# Tuning a nanobody against a cyanophage baseplate plug protein

An arginine in a loop is the most distinctive residue of this site, offering a charged tip for polar partners and a long stem for nonpolar ones. It belongs to the target, a cyanophage Pam3 baseplate plug gp18 domain-containing protein, shown here perhaps as a single domain.

Target: MAQYLKIDLVEKYNNSYSVILEEVEYRIEIKYNRRNDGWYLSFYDPQTYDLDADDNSDSMILGGKKLMPNQNILWRSNDDRLPTGVLAPMDTTRSENPAPVSLDNLGTSKQYELIYFTRQQVIDSQDG

Starting nanobody: EVQLQASGGGLVQPGGSLRLSCAASGISPGFGVRSWYRQAPGKQREVVATIVGDDFTKYQDSVEGRFTISRDMAKNTVYLQMNSLKPEDTAVYFCNASPILDLNEQYWGQGTQVTVSS

Modelled complex:
Amino acid sequence: MAQYLKIDLVEKYNNSYSVILEEVEYRIEIKYNRRNDGWYLSFYDPQTYDLDADDNSDSMILGGKKLMPNQNILWRSNDDRLPTGVLAPMDTTRSENPAPVSLDNLGTSKQYELIYFTRQQVIDSQDG
Amino acid sequence: EVQLQASGGGLVQPGGSLRLSCAASGISPGFGVRSWYRQAPGKQREVVATIVGDDFTKYQDSVEGRFTISRDMAKNTVYLQMNSLKPEDTAVYFCNASPILDLNEQYWGQGTQVTVSS
């Protein structure tokens, strides 16, 4: 089933969420980079992730994927621990030339919403 | 060639109901992310409802509880049941499909006019 990730921007530039994707729990971080005006998403193992630590690189499964309009964040990732579906910031305005994913346009009810589509939904929706 | 054809629009009084249909050809009945959009004069198109598969649905807040998106796999048709219609629902309604593997690719249907007026 498709699943929307709710993004609460409590820490404006660095946000961390616990999510369940296809019955597996993950810790994700969504961090803003002012130099590039872009958001980056990382996946972590929740069993080893420490909310109080400054450095969670030992827990990292996938690091620093830039959020691009309508693009699958998991594309070309080979790690068996990752979910097998599609996770993408979907442009809800369906623009022909969508603006980059940036500081103010990502989140629930904003231009870009993070949507996860399950592996089965991808399979069922393929057209030849 | 992918073709989407929206129909079922019309003139209705406030509080009334309409059912829109989007018949598809050139794509499988299970294809992609399917959505209804609407566009009032002078305004940008906005997403109204989205369905993936048979049971994932998402609605714009202003229509949730009043509109229902559904699909008929045998007819390759997606529906929008619109109840408790209000004047602010007046718009041209369009259906849309996008492949899950390439959300930048979009197929649009011709619109159908919905007018809610006394």

All structures and outcomes here are computational predictions, not laboratory measurements. Numbering is sequential along each chain rather than by an antibody scheme.

The target's Arg94 loop lies beside a hydrophobic strand surface (Val86, Met90, Ile115, Phe117), a helix (Gln121 to Gln126) and the N-terminus. Every swap is in the binder and is made on the template, meaning the best design so far.

## 1. G32K

Gly32 in CDR1 only grazes the target's Ser125. Lysine here is expected to hurt. It reaches the target's Phe117 while the neighbouring binder residue Val33 loses that ring, so the long side chain may be crowding out a better hydrophobic partner.

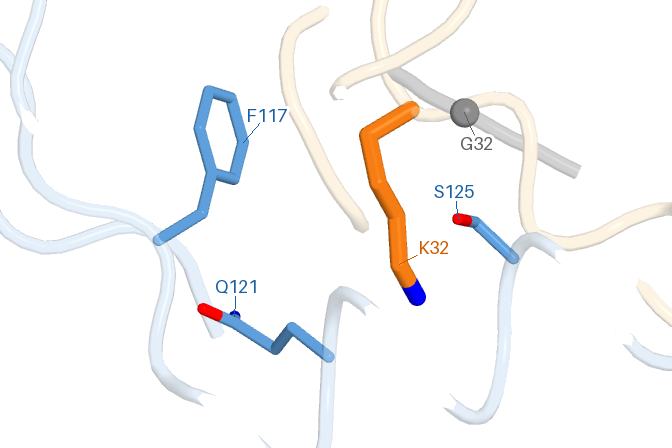
G32K near Phe117, Gln121 and Ser125, with the old side chain gray, the new one orange and target residues blue. These views use one predicted model apiece and draw its polar contacts as dashes; the text goes by what most predictions agree on, which may be fewer bonds.

## 2. V52L

Val52 in CDR2 rests against the target's Ala2 and Phe117. Leucine should make little difference, and the template stays. It keeps Phe117 and trades Ala2 for Tyr4, Met90 and Ile115, suggesting that this patch accepts either aliphatic side chain.

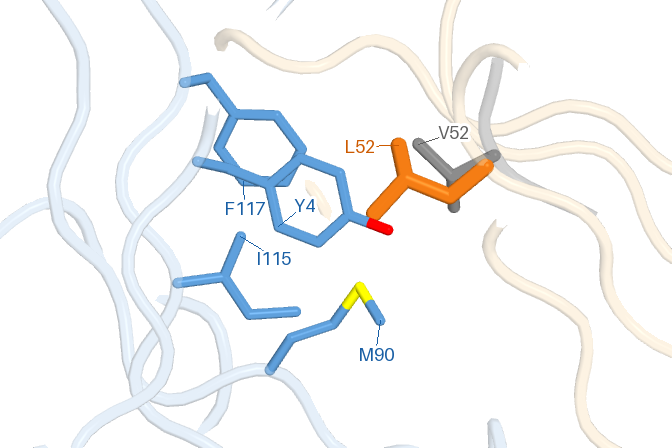
V52L with the target's Tyr4, Met90, Ile115 and Phe117.

## 3. I100F

Ile100 in CDR3 nestles among the target's Val86, Phe117, Gln121 and Ser125. Phenylalanine is expected to hurt badly. The binder can no longer be placed reliably, perhaps because a rigid ring fits poorly between strand and helix.

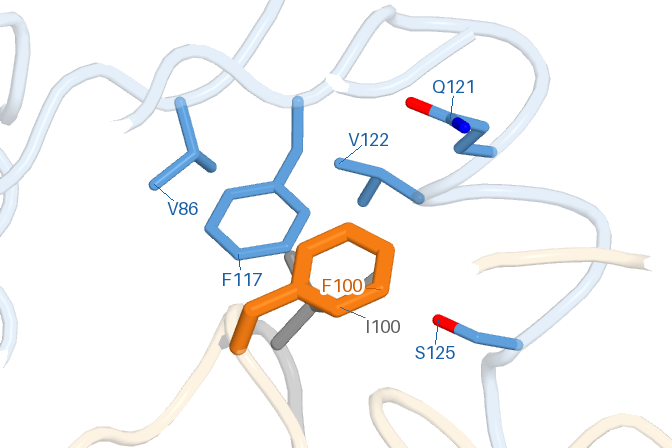
I100F overlaid among the target's Val86, Phe117, Gln121, Val122 and Ser125.

## 4. Q106H

Gln106 in CDR3 skims the target's Arg94 and Ser95. This swap is expected to help, and it joins the template. Histidine's own contacts are just as faint and don't explain the gain. Elsewhere, binder Val33 and Val47 meet Arg94 and Val52 meets Met90, while Val33 leaves Phe117 and Val52 leaves Ala2.

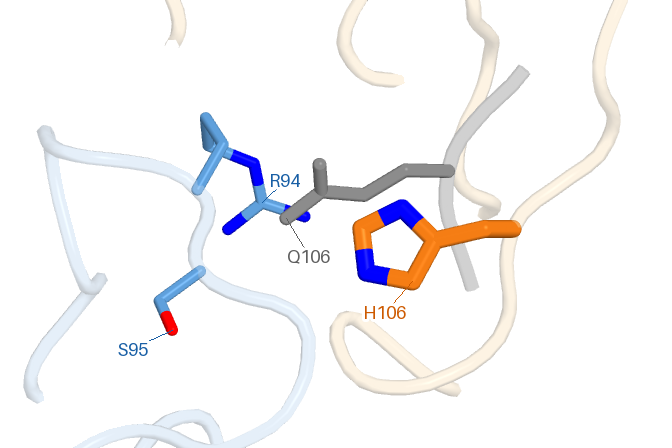
Q106H beside the target's Arg94 and Ser95.

## 5. G30H + K58Q + S98L

Gly30 in CDR1 brushes the target's Ser125. Lys58 in CDR2 hydrogen-bonds to Thr92 and forms a salt bridge with Glu113, and Ser98 in CDR3 hydrogen-bonds to Arg94. Together the swaps are expected to hurt a great deal.

No trustworthy binding arrangement emerges. Glutamine cannot form the salt bridge and leucine has no hydroxyl for Arg94, but this design cannot apportion the blame.

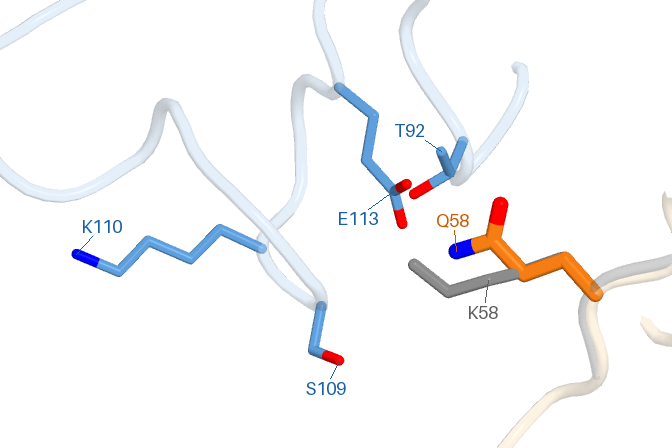
K58Q overlaid near the target's Thr92, Ser109, Lys110 and Glu113.

## 6. F31Y

In this template, Phe31 of CDR1 makes only glancing contact with the target's Ser125. Tyrosine is expected to be neutral and is not kept. Its contact is equally light, so the added hydroxyl apparently finds nothing useful.

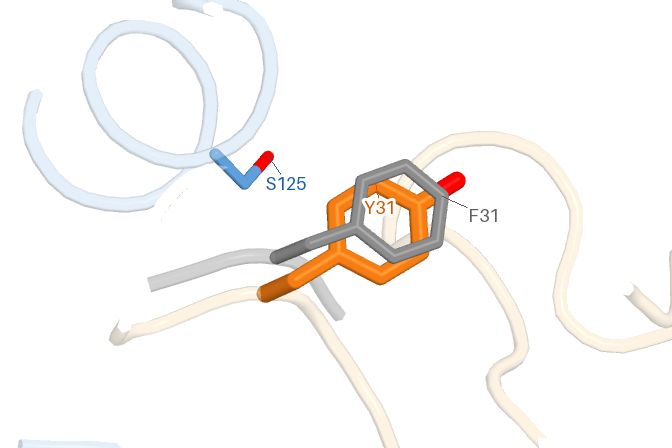
F31Y next to the target's Ser125.

## 7. F31N + G32K + G53R

Phe31 and Gly32 sit at the fringe of the target's Ser125, and Gly53 in CDR2 just reaches Gln121. The combination is expected to hurt.

Asn31 lies against Ser125, Lys32 hydrogen-bonds to that residue's backbone, and Arg53 meets Met1 and Ala2. New contacts evidently guarantee nothing. G32K is a suspect, since it is also unfavourable alone.

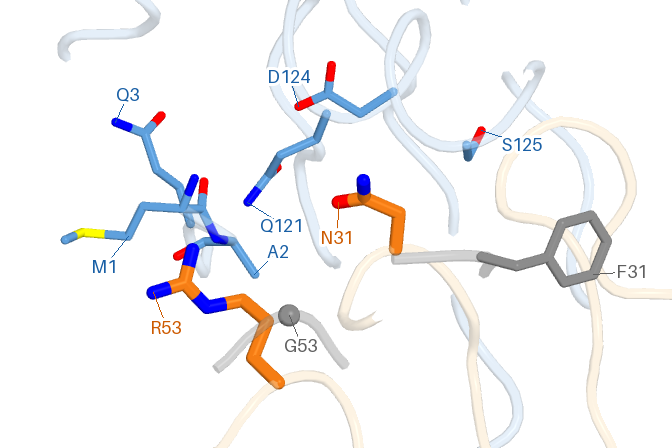
G53R and F31N with the target's Met1, Ala2, Gln3, Gln121, Asp124 and Ser125.

## 8. S28A

Ser28 in CDR1 hydrogen-bonds to the backbone of the target's Asp124. Alanine is expected neither to help nor to hurt, so serine stays. Only loose contact with Asp124 through Asp127 remains, which suggests that this peripheral bond is dispensable.

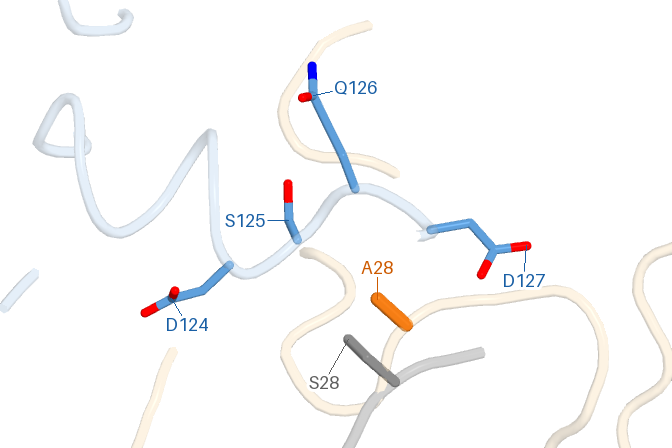
S28A alongside the target's Asp124, Ser125, Gln126 and Asp127.

## 9. I27T

Ile27 in CDR1 hardly reaches the target's last residue, Gly128. The prediction for threonine is essentially unchanged, as is the template.

Thr27 grazes Asp127. Binder Val33 and Ser35 gain hydrogen bonds to Arg94 while Leu103 loses one, and binder Arg45 loses its salt bridge to Glu96. These changes may cancel out.

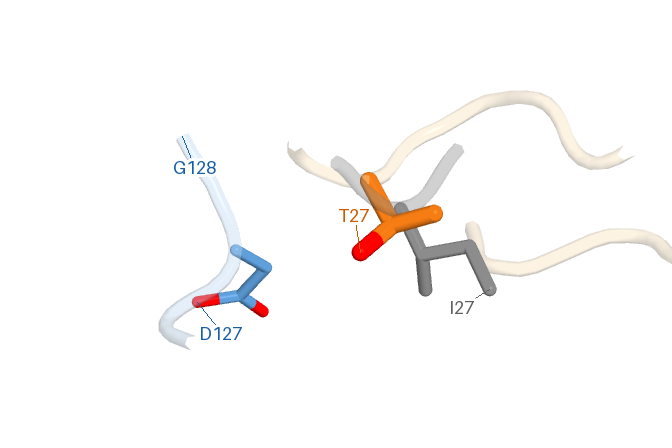
I27T near the target's Asp127 and Gly128.

## 10. S28V + L101D + N104Y

Ser28 bonds to the target's Asp124 backbone. In CDR3, Leu101 leans on Val122 and Gln126, and Asn104 hydrogen-bonds to Asn70. This set is expected to hurt severely.

Val28 and Asp101 make only faint contacts, while Tyr104 bonds to the Pro69 backbone and lies against Gln71 and Pro98. Replacing the leucine beside hydrophobic Val122 with a charge is a plausible cause, though it is not tested alone.

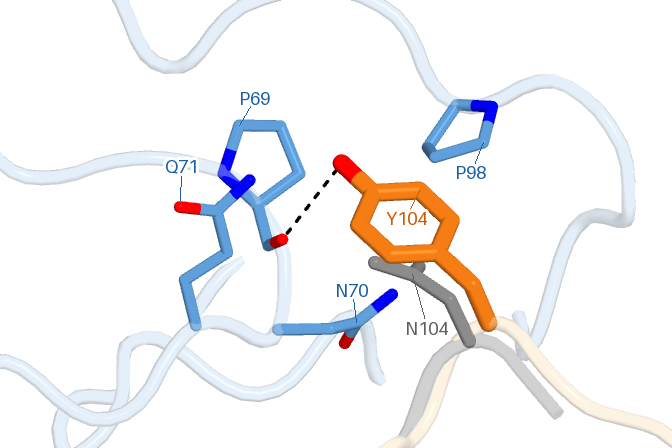
N104Y among the target's Pro69, Asn70, Gln71 and Pro98.

## 11. L103N

Leu103 in CDR3 presses against the target's Asn70 and Met90, and its backbone hydrogen-bonds to Arg94. Asparagine is expected to hurt heavily.

Asn103 holds no lasting contact, and binder Ile100 loses Val86 and Gln121. The two side chains are similar in size, so leucine's hydrophobicity is probably what anchors the loop.

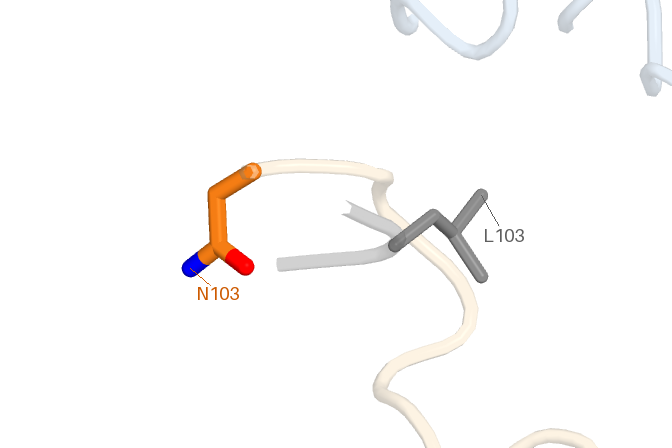
L103N, with the old binder overlaid on the new pose.

## 12. G53V

Gly53 lies just within reach of the target's Gln121. A valine here is expected to hurt. The binder docks differently, with Val53 against Asn72 and Val86, possibly because the original arrangement cannot accommodate a branched side chain.

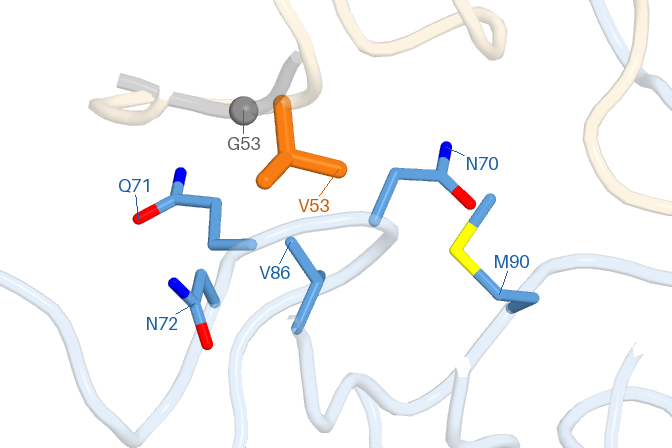
G53V with the target's Asn70, Gln71, Asn72, Val86 and Met90.

## 13. S35D

Ser35, at the end of CDR1, is in marginal contact with the target's Arg94. Aspartate comes out about even and is not adopted.

It does form a salt bridge with Arg94, but binder Val33 and Phe56 lose Met90. That loss, along with the cost of stripping water from a charge, may offset the benefit.

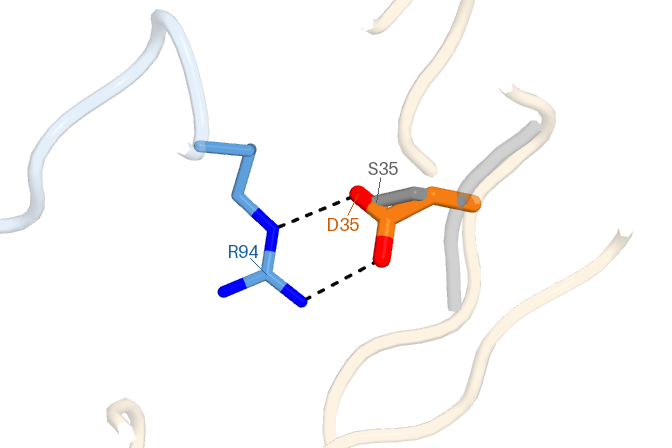
S35D facing the target's Arg94.

## 14. T50E

Thr50 in CDR2 lightly brushes the target's Thr92 and Arg94. Glutamate is expected to hurt.

It hydrogen-bonds to Tyr4 instead of pairing with the arginine. The binder shifts, and its Val33 trades Met90 and Arg94 for Phe117. A carboxylate may sit poorly so close to the hydrophobic patch.

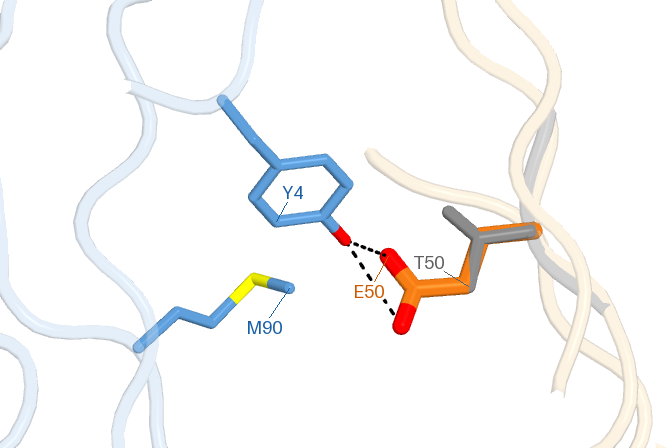
T50E near the target's Tyr4 and Met90.

## 15. G53E + F56H + I100F

Gly53 borders the target's Gln121. Phe56 in CDR2 covers Tyr4, Lys6, Met90 and Ile115, with a backbone hydrogen bond to Tyr4, and Ile100 sits between strand and helix. Combined, these swaps are expected to hurt.

The binder moves, with Glu53 reaching Asn72 and Trp75 and His56 nearly disengaged. Phe100 meets Met90 and Phe117 but not the helix, consistent with a ring fitting the isoleucine's niche poorly, although any of the swaps could contribute.

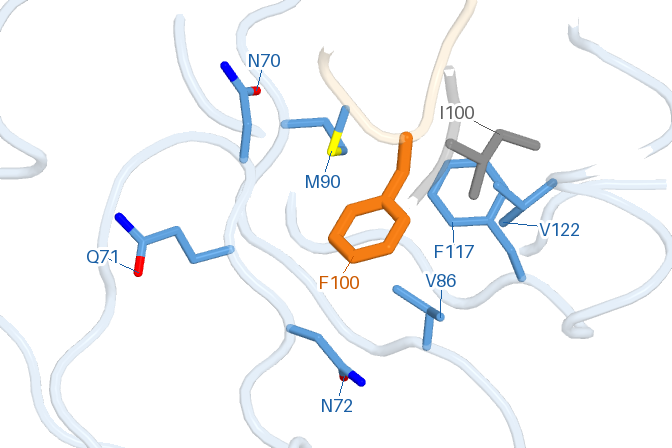
I100F with nearby target residues, including Val86, Met90, Phe117 and Val122.

## 16. G30H

Gly30 has only a passing contact with the target's Ser125. On its own, histidine is expected to help, and it enters the template.

His30 settles against Asp124, while binder Ile100 gains Val122 and Asn104 bonds to the Pro69 backbone. The ring probably adds useful surface at the helix. This also points to K58Q, S98L or both as the trouble in design 5.

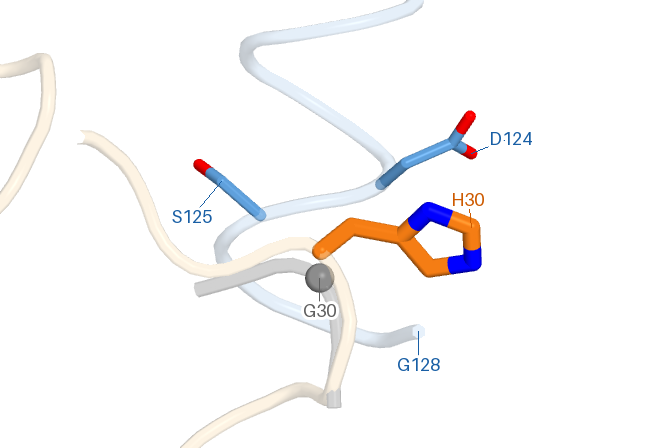
G30H beside the target's Asp124, Ser125 and Gly128.

## 17. G53S + F56R + E105V

Phe56 now rests on the target's Tyr4, while Gly53 and CDR3's Glu105 have no persistent contacts. The trio is expected to help and is carried forward.

Arg56 lies along Met1 and hydrogen-bonds to the Ala2 backbone. Ser53 grazes Ala2 and Gln121, Val105 stays clear of the target, and binder Val33 returns to Phe117. Gripping the N-terminus is a possible explanation, but no single swap can be credited.

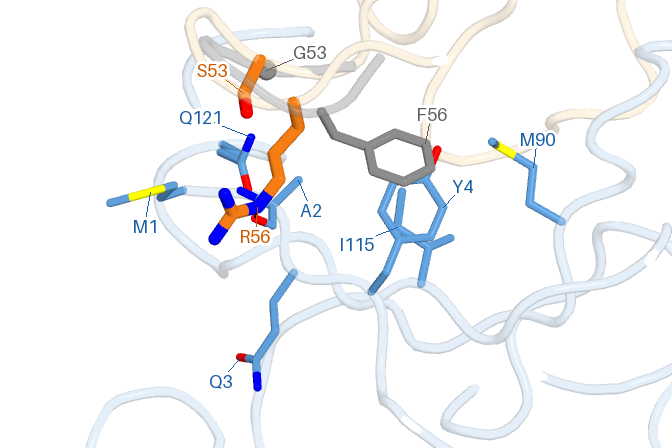
F56R and G53S with nearby target residues, including Met1, Ala2, Tyr4 and Gln121.

## 18. G32R

Gly32 still just skirts the target's Ser125. Arginine is expected to hurt considerably.

It makes little contact with Phe117 and Gln121, yet binder Val33 loses Phe117 and Val52 loses Ile115. As with lysine, a long cationic side chain seems to disturb its neighbours' hydrophobic packing.

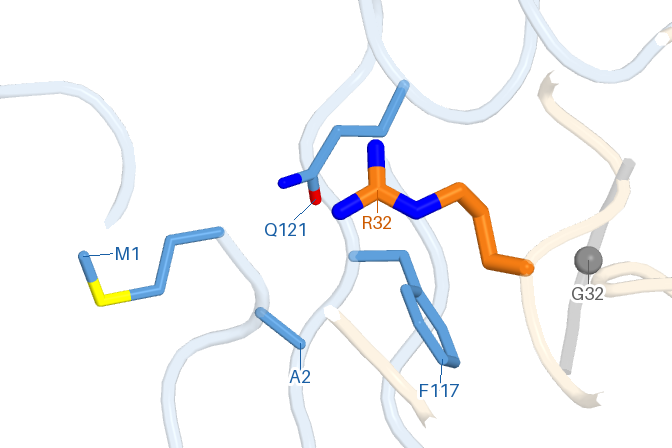
G32R near the target's Met1, Ala2, Phe117 and Gln121.

## What this target wants

The best overall is design 17, carrying G30H + G53S + F56R + E105V + Q106H. It is predicted to be far better than the start, with a confidently modelled interface.

Final nanobody: EVQLQASGGGLVQPGGSLRLSCAASGISPHFGVRSWYRQAPGKQREVVATIVSDDRTKYQDSVEGRFTISRDMAKNTVYLQMNSLKPEDTAVYFCNASPILDLNVHYWGQGTQVTVSS

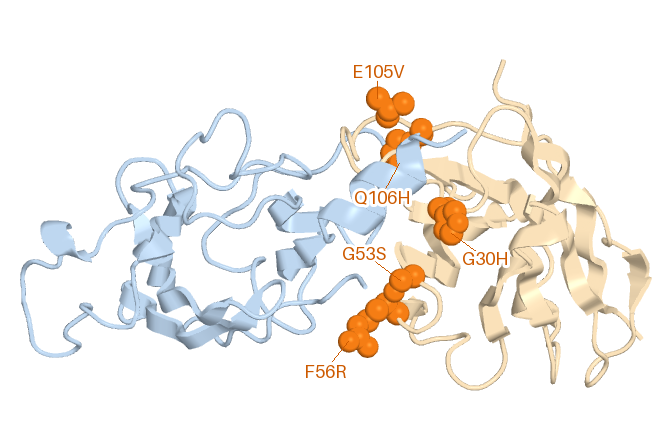
The final complex, with the target pale blue, the binder pale orange and side chains that differ from the start as orange spheres.

The predictions favor an aliphatic core on the binder. Ile100 fits between the target's strand surface and helix, Leu103 covers Met90, and Leu101 meets Val122. Val33 and Val52 lie against Phe117, with leucine tolerated at 52.

Around that core, the favored design holds the target's Arg94 with Tyr37, Val47, Ser98, His106 and the Leu103 backbone. Binder Lys58 and Arg45 form salt bridges with Glu113 and Glu96, and Asn104 bonds to Asn70. At the rim, His30 meets Asp124 and Arg56 holds the N-terminus, while binder positions 27, 28 and 31 tolerate modest changes.

The predictions favor keeping glycine at binder position 32 and glycine or serine at 53. They argue against phenylalanine at 100, asparagine at 103 and glutamate at 50, and they show no gain from giving Arg94 an acidic partner at 35.